Reshaping a nanobody against a DUF370 protein

The starting design is a nanobody modelled against a DUF370 domain-containing protein from Clostridia, which it meets with all three CDR loops and part of its framework. Every structure and change in binding described here is computed rather than measured.

Target sequence: MESLYLHLEQDSVILKKNIIGIFDMNKTTVSKKTREYLNQAEREGRVRYVSYDLPKSFILCREGESIVVYISRLSSETVRGRIDSFL

Starting nanobody: EVQLVESGGGVVQPGGSLRLSCAASGFTISTFFLYWYRQAAGIERELIASIWKNGSIKYVDSVKGRFTISRDNSENTMYLQMNSLRAEDTGLYYCTAFGLIGLGKGDDNFTYWGQGTLVTVSS

In silico complex, binder last:
């Protein structure tokens, strides 16, 4: 049975069904539109930094009528692996 | 363009001290998250300290109480004061910056790395 929740860090848990997308921050090229979106989300207080470690991925989650951005130290591959596992 | 240049590395005896500097150009360090990483031979690069744009500071347990991260926004420079150095602190030390705003000319990344400065702790 797969868990309904994605565990990013001890205190950070999100519902898998709310996940819109998982994106890698290590790409050599990040689209201008993506960069502008993340900047605006941060200005609006919609960004959640999950840990103090260097970020490797961001996760877009629907929370009510807003989209919240979780910034994770986990790679996008690791996050996807956790979605597909029992943990 | 965007650059991070580390300096202050060298050879020091156990128990000694070194102060590393990370001079930034092409962006304002106060708007970025800043990190020190180190890499010993045969080991993966490890985070040792961070200072966030809001001033929050974290250290890994192995350096807590011995190392102090700081920044001087007027000089656009980050520092790492390393005291009570041990042989296991030997390695290549990197400064790193992360920011979503990334307005540096000619570089389209969220994360920037310096080239490193070597610290050797030996008797």

Numbering runs sequentially along each chain. In the binder's CDR3, Phe98, Leu100 and Phe110 cover a largely hydrophobic patch that includes target Met25 and Leu38. Binder Tyr35, Tyr37, Thr96, Thr111 and Trp113 surround target Leu54, while binder Phe33 and Trp52 rest against target Tyr49. Each variant is built on the best design so far, called the template.

Does changing tryptophan 52 to methionine and lysine 105 to glutamate improve affinity? No, predicted affinity is steady, and the template stands. Met52 keeps the tryptophan's contact with target Tyr52 but loses Tyr49 and Ser51. A new hydrogen bond from binder Ser50 to the target's Tyr52 backbone may compensate. Position 105 makes no lasting contact either way.

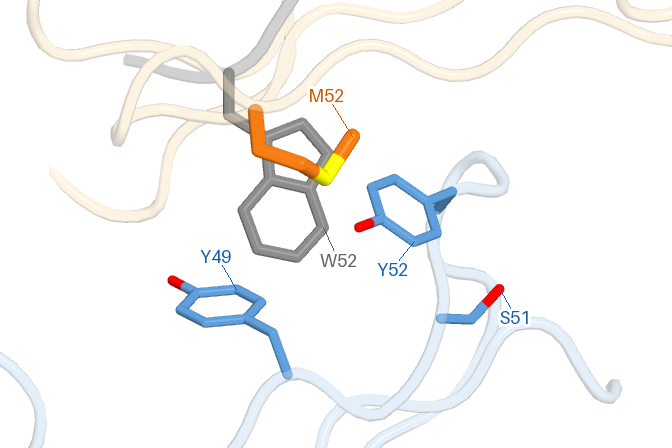
Tryptophan 52 to methionine, with the old side chain gray, the new one orange, and target Tyr49, Ser51 and Tyr52 blue. Here and below, any dashes link polar atoms that lie close in one sampled model; the text counts only contacts that most of the models share.

What happens to binding on changing phenylalanine 98 to asparagine and aspartate 108 to serine? It is predicted to fall sharply, and no reliable pose emerges. Phe98 lies against target Met25 and Pro55, whereas Asp108 only grazes the target, so losing the hydrophobic ring is the likelier cause.

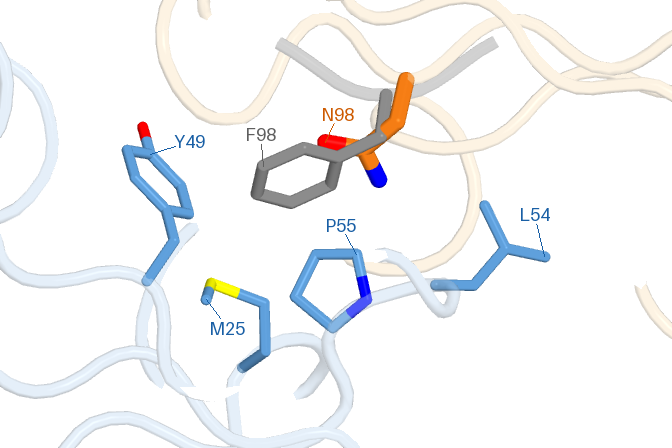
Phenylalanine 98 to asparagine, beside target Met25, Tyr49, Leu54 and Pro55.

Is the variant with aspartate 108 to tryptophan and asparagine 109 to glutamine worse at binding than the template? No, the predictions are comparable, and the template stays. Trp108 brushes target Arg35 as the aspartate does, and Gln109 gives up a faint contact there. The large ring apparently finds little to cover.

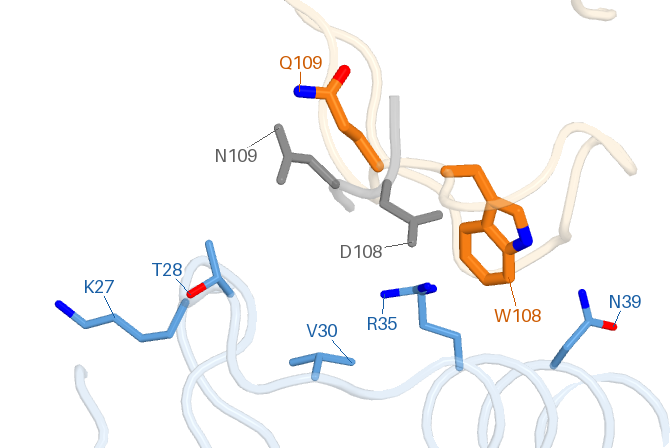
Aspartate 108 to tryptophan and asparagine 109 to glutamine, near target Val30 and Arg35.

Could you tell me whether tyrosine 35 to asparagine, with phenylalanine 110 to tyrosine, improves affinity? No, predicted affinity drops steeply, leaving the pose uncertain. In the template, Tyr35 covers target Asp53 and Leu54, and Phe110 nestles among target Met25, Val30, Arg35 and Leu38. Removing one ring, or pushing a hydroxyl into the other's mostly nonpolar surroundings, could be responsible.

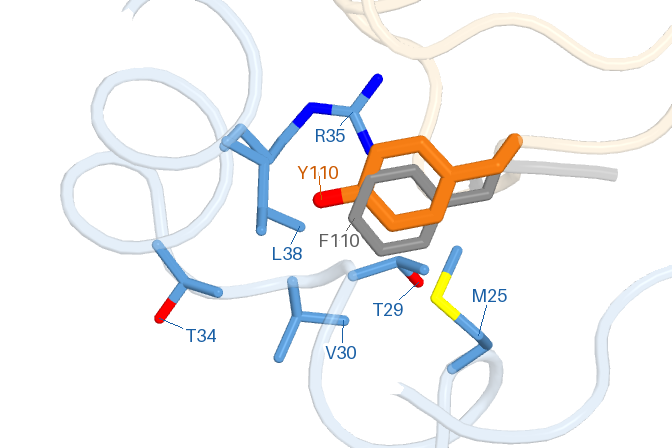
Phenylalanine 110 to tyrosine, among target Met25, Val30, Arg35 and Leu38.

How does binding respond to phenylalanine 98 to leucine plus isoleucine 101 to asparagine? It is predicted to weaken greatly, with no dependable pose. Ile101 only skims target Asn39, which suggests that leucine, though hydrophobic, cannot replace the flat ring against target Met25 and Pro55. The paired substitutions leave that unproven.

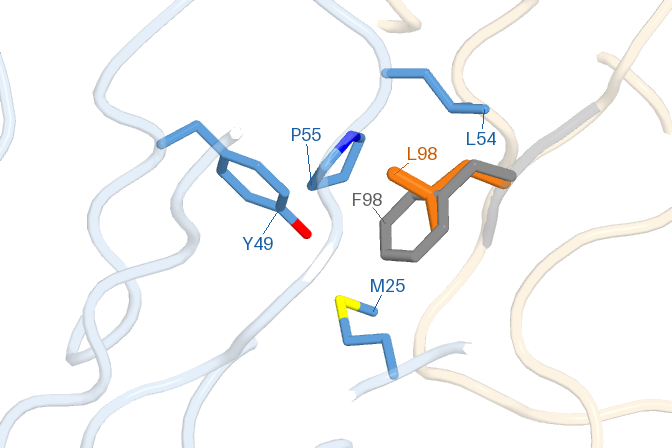
Phenylalanine 98 to leucine, beside target Met25 and Pro55.

Does isoleucine 101 to valine, with glycine 102 to methionine, make a worse binder? No, it is predicted to bind better, and this variant becomes the template. Val101 keeps a light touch on target Asn39. Where glycine hardly reaches target Arg35, Met102 lies along Arg35, Glu36 and Asn39, and binder Phe98 also picks up target Tyr49. Methionine's flexible chain covering more of the helix plausibly explains the gain, though valine may contribute.

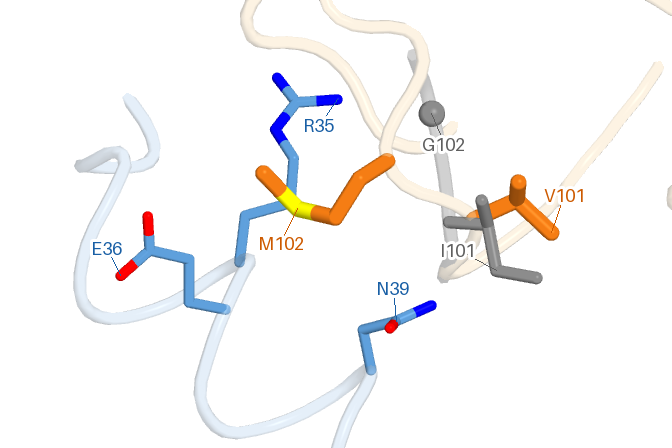
Glycine 102 to methionine and isoleucine 101 to valine by target Arg35, Glu36 and Asn39, with the old binder overlaid on the new pose.

Does affinity improve with tryptophan 52 to arginine and leucine 100 to asparagine? No, computed affinity drops heavily. Arg52 stays against target Tyr52 and hydrogen-bonds to the Ser51 backbone. Asn100 trades leucine's packing against target Leu38, Glu42 and Val47 for hydrogen bonds to Asn39 and the Arg35 backbone, while binder Phe98 and Met102 lose some contact. The polar bonds seemingly cannot repay the lost hydrophobic burial.

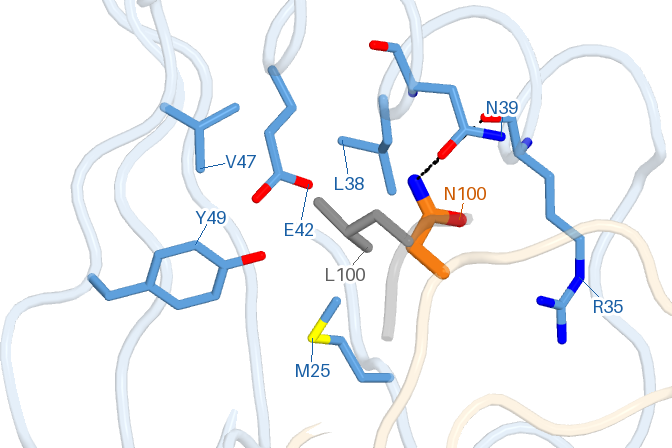
Leucine 100 to asparagine, among target Arg35, Leu38, Asn39, Glu42 and Val47.

What happens to binding with tyrosine 35 to histidine and valine 101 to glutamine? It is expected to go down. His35 keeps target Leu54 and hydrogen-bonds to the Tyr52 backbone, but loses Asp53, while Gln101 only brushes the helix. Binder Thr96 also parts from target Leu54, and Met102 from target Asn39, so looser packing may be the cost.

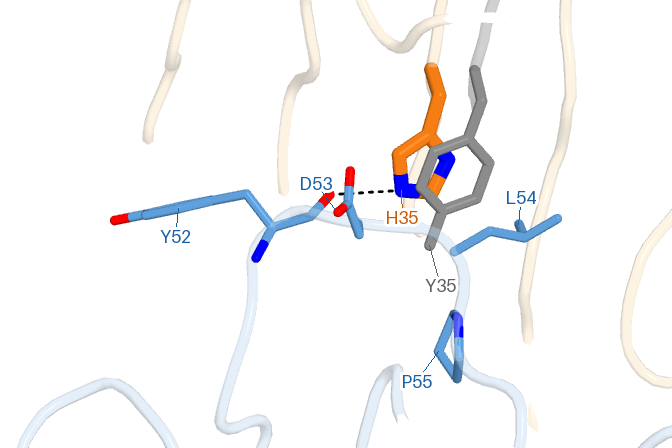
Tyrosine 35 to histidine, beside target Tyr52, Asp53 and Leu54.

Is the variant with phenylalanine 98 to glutamine and leucine 100 to tyrosine worse than the template? Yes, it is predicted to bind far worse, and cannot be placed reliably. Glutamine probably suits target Met25, Tyr49 and Pro55 poorly, and tyrosine may be too bulky for leucine's place by target Leu38 and Val47.

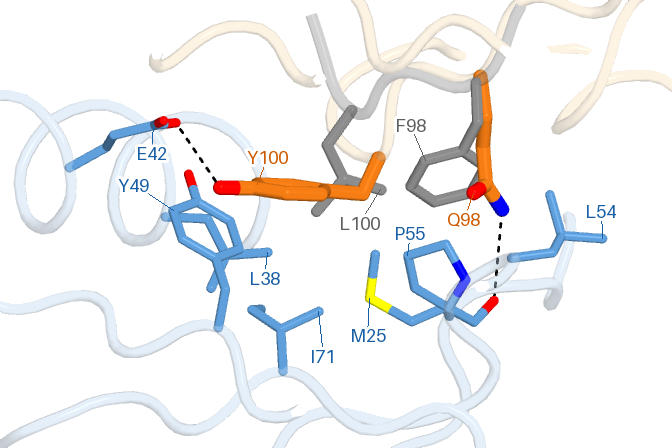
Leucine 100 to tyrosine and phenylalanine 98 to glutamine near target Met25, Leu38 and Tyr49, with the old binder overlaid on the new pose.

Do serine 56 to arginine and leucine 100 to valine improve affinity? No, predicted affinity drops. Arg56 loses serine's faint touch on target Tyr52. Val100 still meets target Leu38 and Glu42, but loses Val47 and a backbone hydrogen bond to Asn39. Binder Phe98 gains target Ile71, while Asp108 loses its bond to target Arg35. Valine may simply be too short here.

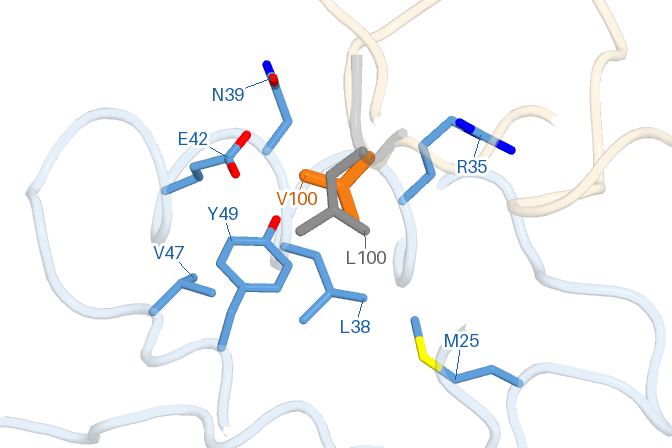
Leucine 100 to valine, among target Leu38, Asn39, Glu42 and Val47.

What becomes of binding with lysine 53 to aspartate and aspartate 108 to glutamine? It is predicted to stay put, and neither substitution is kept. Binder position 53 loses its salt bridge to target Glu42. Gln108 swaps a backbone hydrogen bond to target Arg35 for one to Val30, and leans on Arg35. Either these effects offset each other or the bridge matters little.

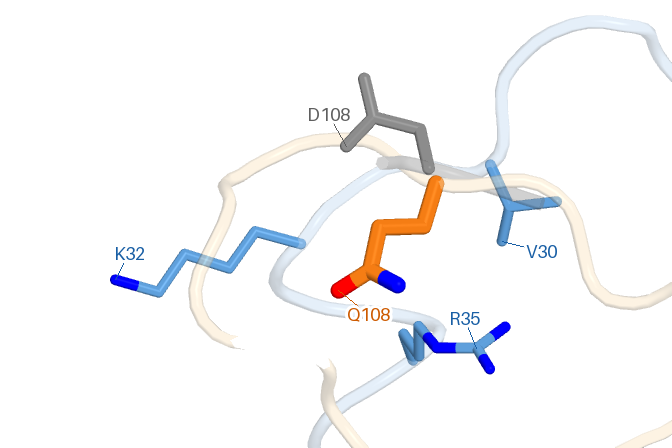
Aspartate 108 to glutamine, near target Val30, Lys32 and Arg35.

Is binding worse with phenylalanine 33 to valine and tryptophan 52 to methionine? No, modelled binding is better, and both substitutions join the template. Val33 retains target Tyr49, Met52 reaches target Tyr49 and Tyr52 where tryptophan by now meets only Tyr52, and binder Ser50 hydrogen-bonds to the Tyr52 backbone. In the earlier Met52 variant, which retains Phe33, methionine misses Tyr49, so a smaller neighbor may let it settle.

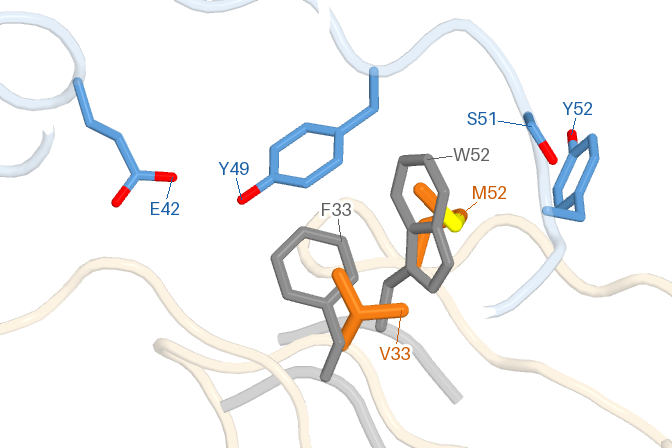
Tryptophan 52 to methionine and phenylalanine 33 to valine, beside target Tyr49 and Tyr52.

Could you tell me whether lysine 105 to glutamate, with aspartate 108 to asparagine, improves affinity? No, predicted affinity holds level, and the template is unchanged. Previously free, position 105 forms a salt bridge with target Lys32, and binder Asp107 forms one with target Arg35. Asn108 remains peripheral, and Met102 exchanges target Asn39 for Lys32. Such charge pairs may earn little because water competes for them.

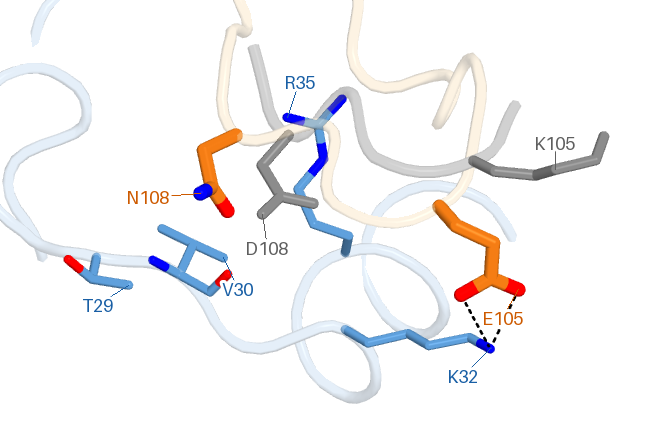
Aspartate 108 to asparagine and lysine 105 to glutamate, near target Val30, Lys32 and Arg35.

What happens to binding with asparagine 54 to aspartate and lysine 105 to glutamate? It is expected to stay much the same, so neither is adopted. Neither position holds the target before or after, which probably explains the indifference. Binder Met102 again trades target Asn39 for Lys32.

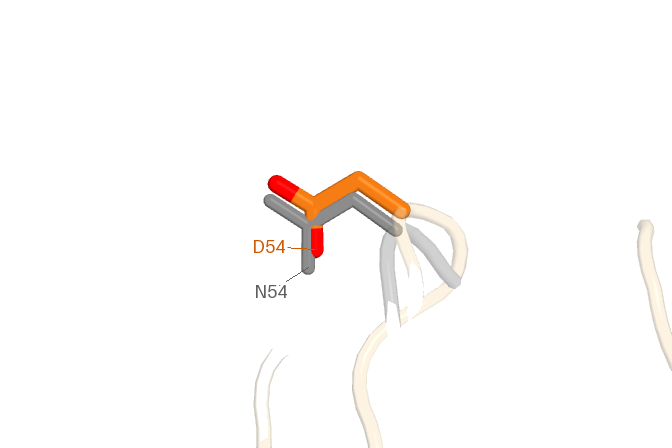
Asparagine 54 to aspartate, with no target residue near enough to draw.

Is the variant with isoleucine 57 to threonine and lysine 105 to glutamate worse than the template? No, their predicted binding is comparable, and the template remains. Either residue at 57 merely grazes target Tyr52, and Glu105 just reaches target Lys32. Binder Met102 repeats its shift, and the Leu100 backbone bonds to target Arg35, without evident benefit.

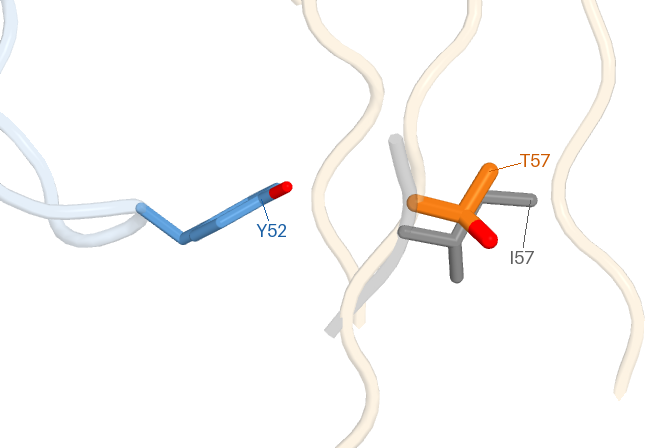
Isoleucine 57 to threonine, near target Tyr52.

Does valine 33 to asparagine, with aspartate 108 to asparagine, improve affinity? No, computed affinity is steady, and neither is carried forward. Asn33 loosens valine's contact with target Tyr49, position 108 still brushes target Arg35, and binder Lys53 gains packing against target Glu42. Close contact from position 33 appears dispensable.

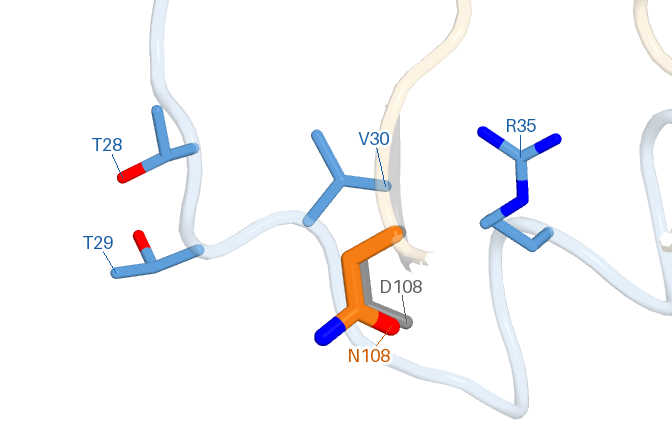
Aspartate 108 to asparagine, near target Thr28, Thr29, Val30 and Arg35.

The best design overall combines phenylalanine 33 to valine, tryptophan 52 to methionine, isoleucine 101 to valine and glycine 102 to methionine. It is predicted to bind far better than the start, with a confidently modelled interface.

Final nanobody: EVQLVESGGGVVQPGGSLRLSCAASGFTISTFVLYWYRQAAGIERELIASIMKNGSIKYVDSVKGRFTISRDNSENTMYLQMNSLRAEDTGLYYCTAFGLVMLGKGDDNFTYWGQGTLVTVSS

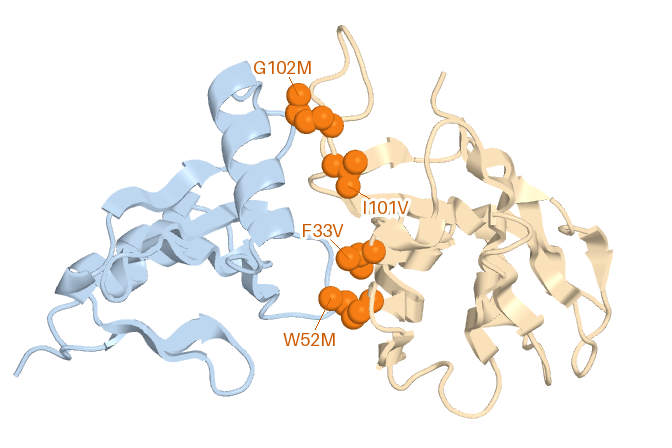
The final complex, with the target pale blue, the binder pale orange and the substituted side chains as orange spheres.

What does this target want from a binder? The predictions favor closely fitted hydrophobic side chains: phenylalanine at binder positions 98 and 110 around target Met25, leucine at 100 reaching target Leu38 and Val47, and tyrosine at 35 helping the framework enclose target Leu54. They also favor methionine at 102 along the helix, accompanied by Val101, and methionine at 52 beside a small residue at 33, facing target Tyr49 and Tyr52. Because the substitutions come in pairs, these individual roles are inferred.

Charge changes at binder positions 53, 54, 105 and 108 offer little predicted gain. The predictions argue against removing the rings at 35 and 98, shrinking the one at 35, adding a hydroxyl at 110, or making 100 shorter, bulkier or polar, even when new hydrogen bonds appear in exchange.